Target, an Rpn family recombination-promoting nuclease/putative transposase from Escherichia coli: MSRKKDKNTPTPHDAAFRAFMASPEVARDFVSLHLPEEYRQLCELSTLRLEPCTFVDQDLKQYACDALFSMKTVSSEDGYVYCLVEHQSTENAFMAFRMLRYAVAAMQRHFEQHKVLPLVIPM

Starting design, an 84-residue minibinder: SPEEEILKREALELLKKLLDLLAEGLEEGDSEEKVSKIFRILMKGFVIILNSEEDFKKIRKAIRESKLSDKMKNIFIKIVDEFQ

The predicted pose of the binder on its target:
Amino acid sequence: MSRKKDKNTPTPHDAAFRAFMASPEVARDFVSLHLPEEYRQLCELSTLRLEPCTFVDQDLKQYACDALFSMKTVSSEDGYVYCLVEHQSTENAFMAFRMLRYAVAAMQRHFEQHKVLPLVIPM
Amino acid sequence: SPEEEILKREALELLKKLLDLLAEGLEEGDSEEKVSKIFRILMKGFVIILNSEEDFKKIRKAIRESKLSDKMKNIFIKIVDEFQ
Repeated sequence: MSRKKDKNTPTPHDAAFRAFMASPEVARDFVSLHLPEEYRQLCELSTLRLEPCTFVDQDLKQYACDALFSMKTVSSEDGYVYCLVEHQSTENAFMAFRMLRYAVAAMQRHFEQHKVLPLVIPM
Repeated sequence: SPEEEILKREALELLKKLLDLLAEGLEEGDSEEKVSKIFRILMKGFVIILNSEEDFKKIRKAIRESKLSDKMKNIFIKIVDEFQ
């Protein structure tokens, strides 16, 4: 079974979702509705920013999630929360692996820049 | 299946990278509470892939072989127990 190249690039659906989420008001509404309450309480939503979500690894030349957001916590000492968005509804092992890979990559990039670990919340 | 076993191997390697990163965060001053929360959140994903008794043995082995302190290893083992 040959691998299809469409798994290595964002689909038109993924690009449209990301473009839609580039609107700060849309993004804040989306995060408010979907972030679990226990994490929503920690987040200063007014600090929400859309982050680069393209990553590269050895097996795939390039991969990207639908959206990656950062927010500061409401306590300045607690740091940052990242929300990782994949709009796929299927929870299979391949999707779980992609989400984990994005999460660890985002954590590592943030840690290299800030020397503190962020929370990363898959949504 | 061969594809499933490759994915499990890759997931275990990713878990080891996460454990190293969490240990580094603790060394740089991140709290045990924050680090434990991160681990718990991401374990939800790992157990979708690594879900057999043998897989859980490998997860526990990875924790025991990590750079984490003995205290944090015990905390993480208890977290893993919650998922099994």

The site is largely hydrophobic. Binder helix 1 lies along the target's helical residues from A93 to F111, a binder loop meets V116 and L117, and helix 2 reaches Y39, A96, L100, M107 and L119. All structures and binding effects here are computed predictions, not experimental measurements.

Each variant is built on the incumbent, the best design so far, and replaces it only by improving on it. Substituted residues are the binder's, and the residues they touch are the target's.

What does E24M do in helix 1, where glutamate rests against F111?

Prediction: The substitution is tolerated, without gain. Methionine also meets F111, suggesting that either side chain can cover the ring.

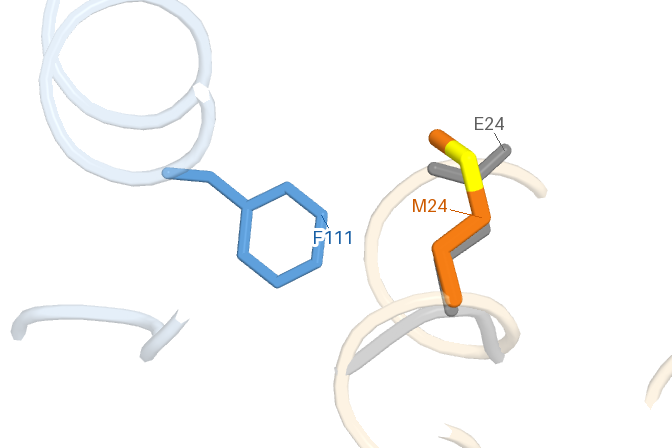
E24M beside target F111, with the old side chain gray, the new one orange and target residues blue. Dashes in these pictures mark polar contacts in a single prediction; only those that persist from model to model count as bonds in the text.

How does L7I/L14M fare in helix 1, where L7 touches A93, F94 and F97, and L14 touches F97, L100, R101 and V104?

Prediction: The modelled interface holds level. I7 keeps the same partners, while M14 loses only L100. Both remain hydrophobic, which probably suits this patch.

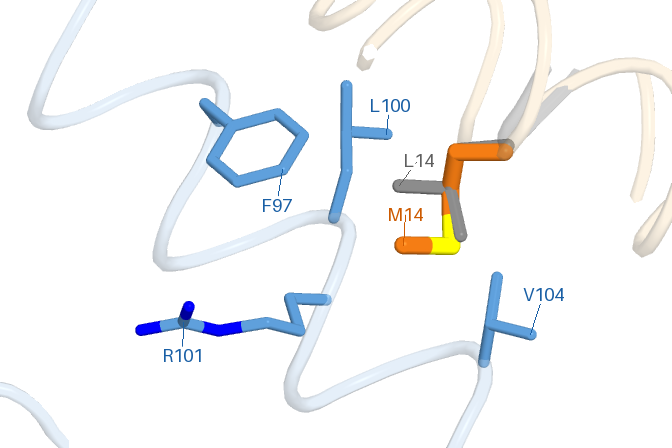
L14M with target F97, L100, R101 and V104.

What about I38M/G45V in helix 2, where I38 contacts M107, L117 and L119, and G45 only grazes A96 and L100?

Prediction: The pair is neutral. M38 trades L117 for V120, and V45 settles against A96 and L100. Binder K34 gains L119 and binder L42 gains A103, but binder L18 loses V104, so gains and losses may cancel.

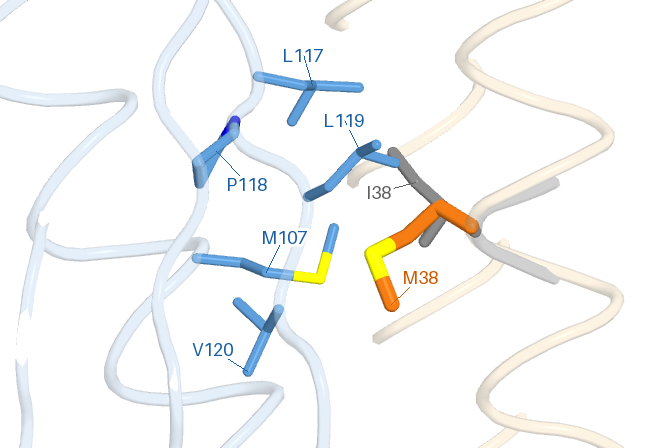
I38M with target M107 and L117 through V120.

What follows from L18V/I41V, shortening a helix 1 leucine against V104 and M107 and a helix 2 isoleucine against Y39?

Prediction: Little changes overall. V18 just brushes V104, V41 shifts to L119 and I121, and binder L42 picks up M107. The new contacts may offset the lost ones.

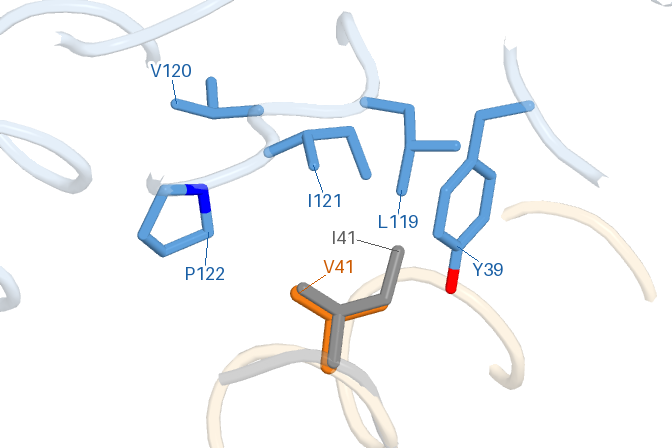
I41V with target Y39 and L119 through P122.

How does L7I/D30I compare, given that L7 meets A93, F94 and F97, while loop residue D30 touches V116 and L117 and hydrogen-bonds to the L117 backbone?

Prediction: It is tolerated. I7 retains only F97. I30 keeps both neighbours without the hydrogen bond, and binder K34 gains a bond to the target's D78 backbone. The bond from position 30 appears dispensable here.

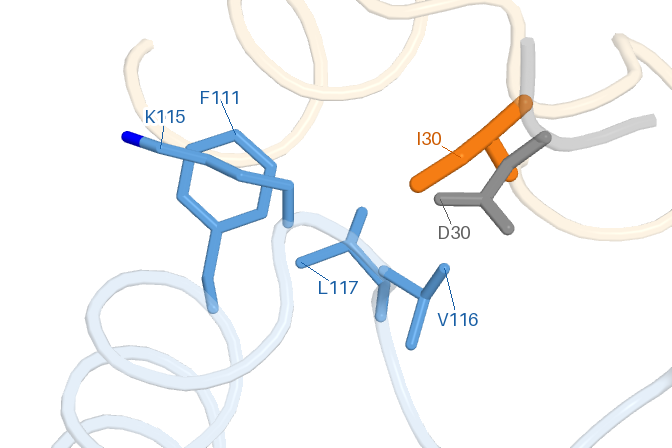
D30I with target F111, K115, V116 and L117.

What happens with I49V in helix 2, where isoleucine lies against A93, A96 and F97?

Prediction: The modelled interface is about as good as before. Valine loses A96 but keeps A93 and F97, apparently enough hydrophobic cover.

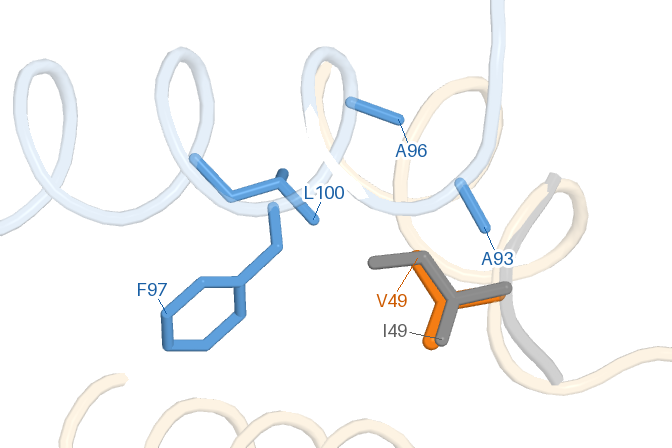
I49V with target A93, A96, F97 and L100.

What is the effect of E28A, which trims a helix 1 glutamate touching F111?

Prediction: The substitution is neutral. Alanine still reaches F111, and binder K34 gains contact with D78, including a backbone hydrogen bond. The carboxylate seems unnecessary.

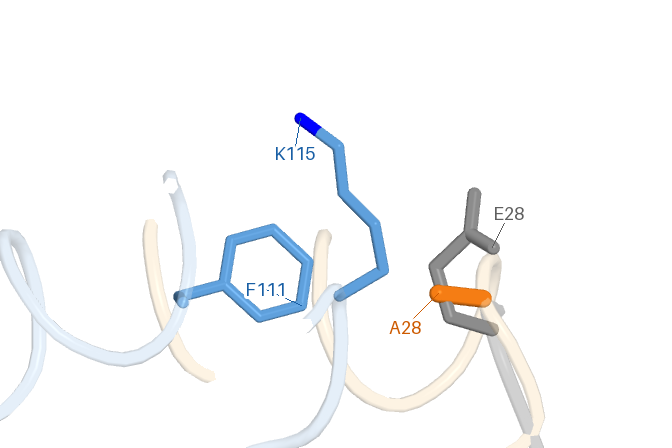
E28A with target F111 and K115.

And L7I alone, replacing the leucine against A93, F94 and F97?

Prediction: It matches the incumbent. Isoleucine has the same partners, so the position of the branch probably matters little.

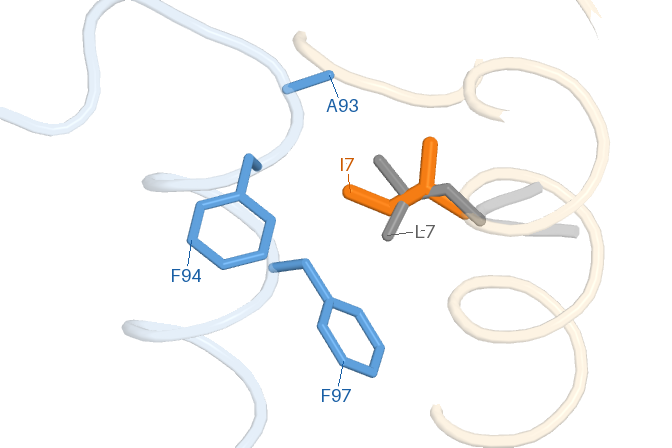
L7I with target A93, F94 and F97.

What does L42Q do, placing a polar amide in helix 2 where leucine touches L100?

Prediction: The modelled interface improves, and this variant becomes the incumbent. Q42 leaves L100 for M107 and hydrogen-bonds to the backbone of V120, while binder I41 gains I121. Glutamine likely satisfies an exposed backbone group on the target's strand, which leucine's side chain cannot do.

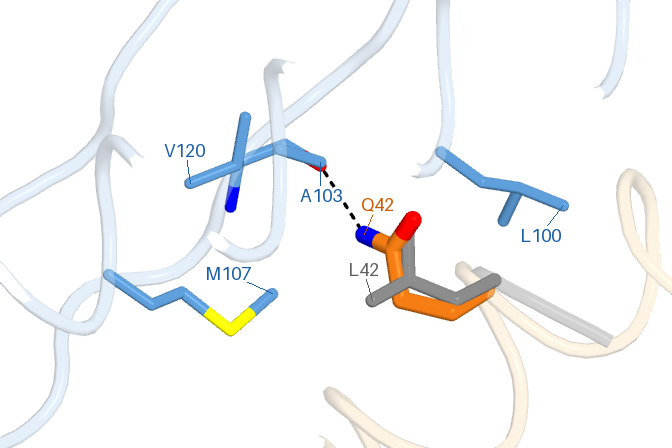
L42Q with target L100, A103, M107 and V120.

How does K34S/K37R fare in helix 2, where K34 hydrogen-bonds to the L117 backbone and K37 leans on L119?

Prediction: The pair is tolerated, with no advantage. S34 makes no lasting contact, and R37 stays on L119. The K34 bond may add little, perhaps because it is exposed to water.

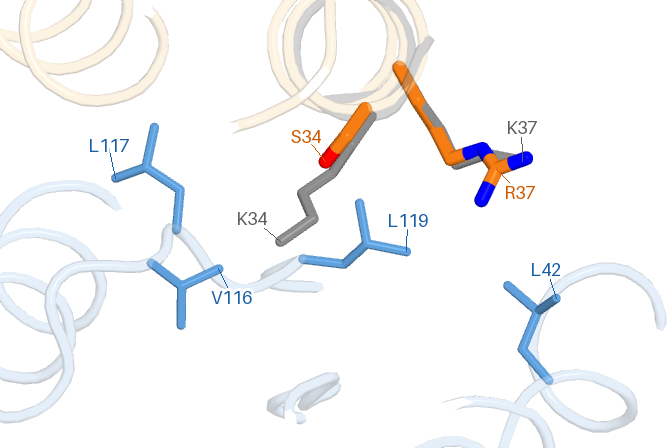
K34S/K37R with the target's L42, V116, L117 and L119.

What about E28H/D30S, where E28 meets F111, and D30 touches V116 and L117 and bonds to the latter's backbone?

Prediction: The modelled interface stays level. H28 meets F111, and S30 keeps the hydrogen bond but loses the packing. Neither acidic group appears to be required.

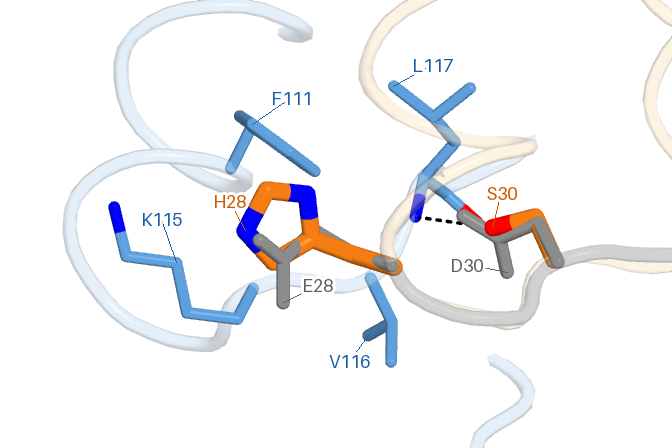
E28H/D30S with target F111, K115, V116 and L117.

What comes of K37Q, removing the charge from the lysine against L119?

Prediction: There is no appreciable change. Glutamine still touches L119, a contact that probably depends on the side chain's carbons more than on its tip.

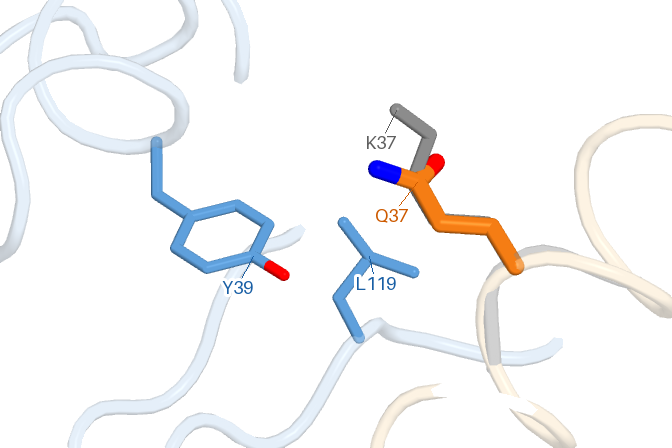
K37Q with target Y39 and L119.

What does M43L do at a helix 2 position with no persistent target contact?

Prediction: The substitution is tolerated. Leucine does not engage the target either, which plausibly explains the unchanged result.

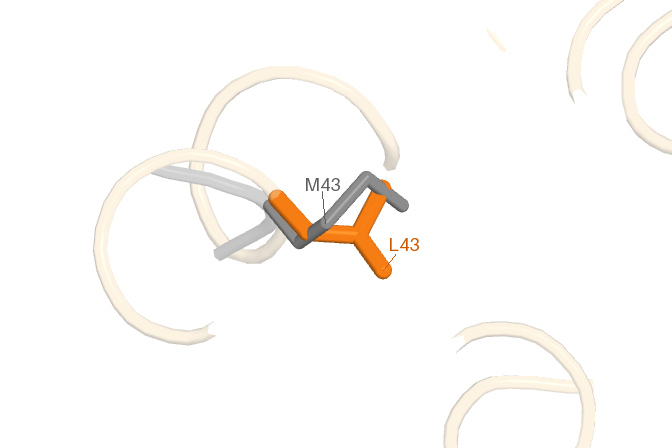
M43L, with no target residue near enough to be drawn.

How does L7I/Q42W compare, when the incumbent's L7 touches A93 and F97, and Q42 meets M107 and bonds to the V120 backbone?

Prediction: It comes out even, so Q42 stays. I7 adds F94. W42 keeps the V120 hydrogen bond and spreads across M99, L100, A103, V120 and P122, though it leaves M107 and binder I41 loses I121. Tryptophan, like glutamine, has a side-chain NH to donate, suggesting that this bond matters more than bulk.

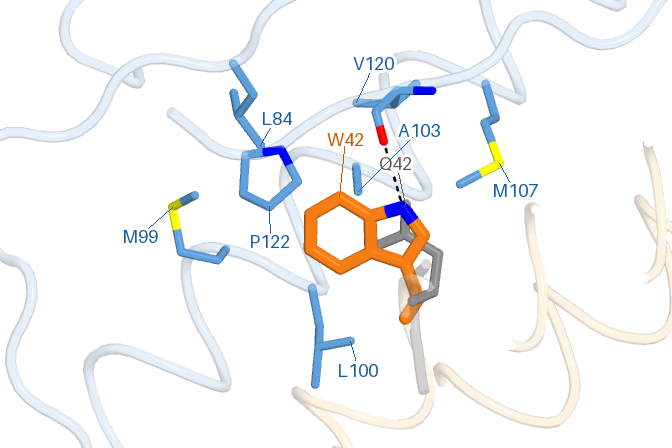
Q42W with target residues including M99, L100, A103, M107, V120 and P122.

What about L14M alone, at the leucine touching F97, L100, R101 and V104?

Prediction: The modelled interface neither improves nor deteriorates. Methionine again gives up L100, and its remaining contacts seem sufficient.

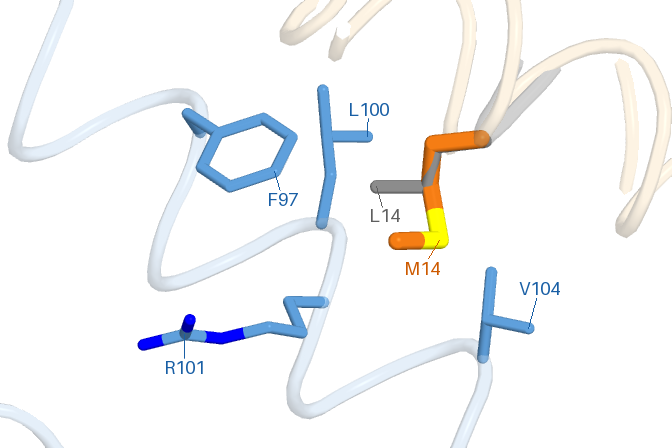
L14M with target F97, L100, R101 and V104.

What follows from K37M, a nonpolar replacement for the lysine against L119?

Prediction: The effect is neutral. Methionine touches L119 just as lysine, arginine and glutamine do, so extra hydrophobicity appears to go unrewarded.

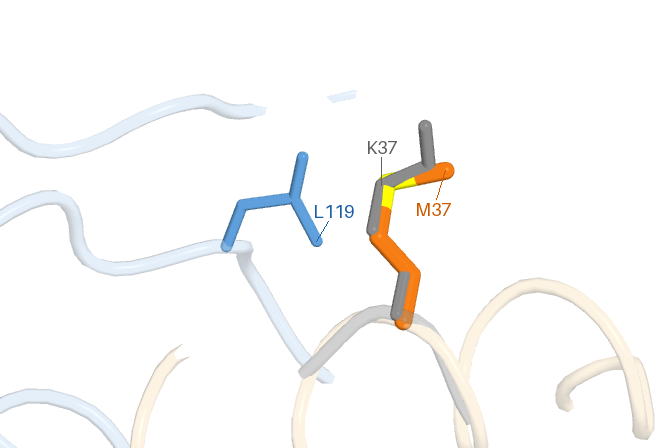
K37M beside target L119.

How does K34R fare, given the lysine's hydrogen bond to the L117 backbone?

Prediction: It is tolerated, without benefit. Arginine bonds to the D78 backbone instead. Since the serine variant manages without either bond, this position probably contributes little.

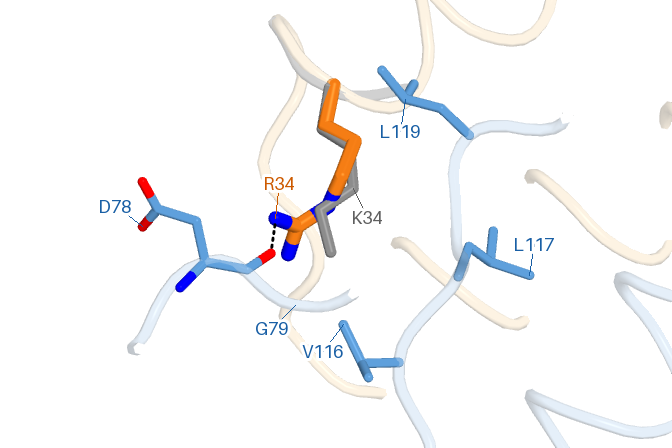
K34R with target D78, G79, V116, L117 and L119.

What does E10N/K37Q do, putting amides in place of a helix 1 glutamate against F97 and the lysine against L119?

Prediction: The pair is advantageous and becomes the incumbent. N10 still touches F97 and Q37 still touches L119, so the contacts do not explain the gain. K37Q alone is neutral, which points to E10N or to the combination, but E10N is never tested by itself.

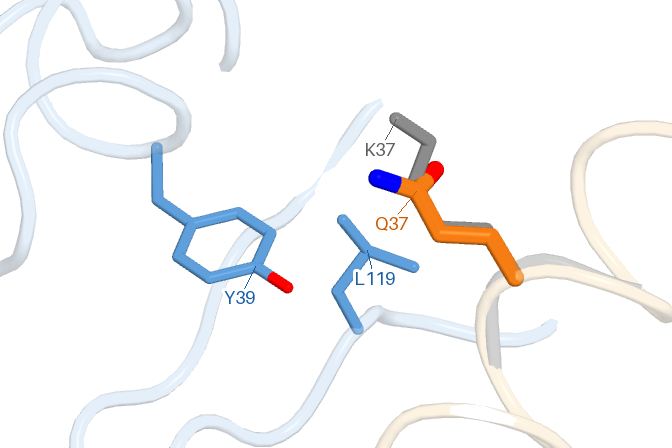
K37Q with target Y39 and L119.

The best design overall carries E10N/K37Q/L42Q. Its modelled interface is confident and improves on the starting one.

Final design: SPEEEILKRNALELLKKLLDLLAEGLEEGDSEEKVSQIFRIQMKGFVIILNSEEDFKKIRKAIRESKLSDKMKNIFIKIVDEFQ

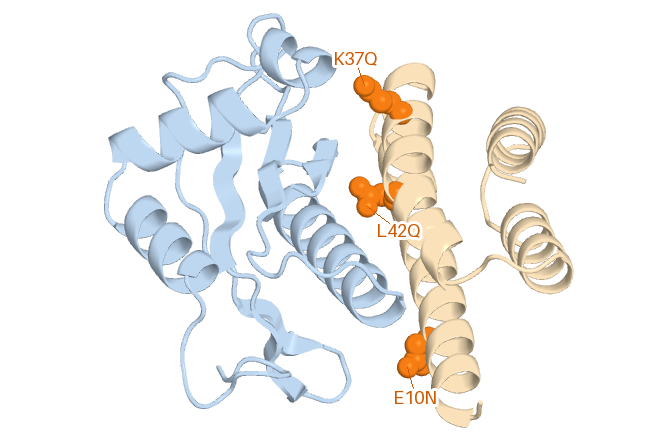
The final complex, with the target pale blue, the binder pale orange and the side chains that differ from the start as orange spheres.

What, then, does this target want from a binder?

The predictions favor a hydrophobic face. Binder L7, L14, F46, I48 and I49 cover the target's patch from A93 to V104, while binder L18, L21, I38 and I41 extend it toward M107, F111, L117, L119, I121 and Y39. The hydrophobic swaps tried within this face are tolerated but bring no gain.

At binder position 42, the predictions favor a side chain able to hydrogen-bond to the target's V120 backbone. Glutamine suffices, and tryptophan, tested alongside L7I, does about as well. They also favor the neutral amides N10 and Q37 together, against target F97 and L119. Binder positions 24, 28, 30 and 34 accept varied chemistry.

No variant is predicted to be damaging, so there is little firm evidence on what to avoid. The comparisons argue against keeping leucine at position 42, and against expecting added bulk or hydrophobicity alone to strengthen predicted binding.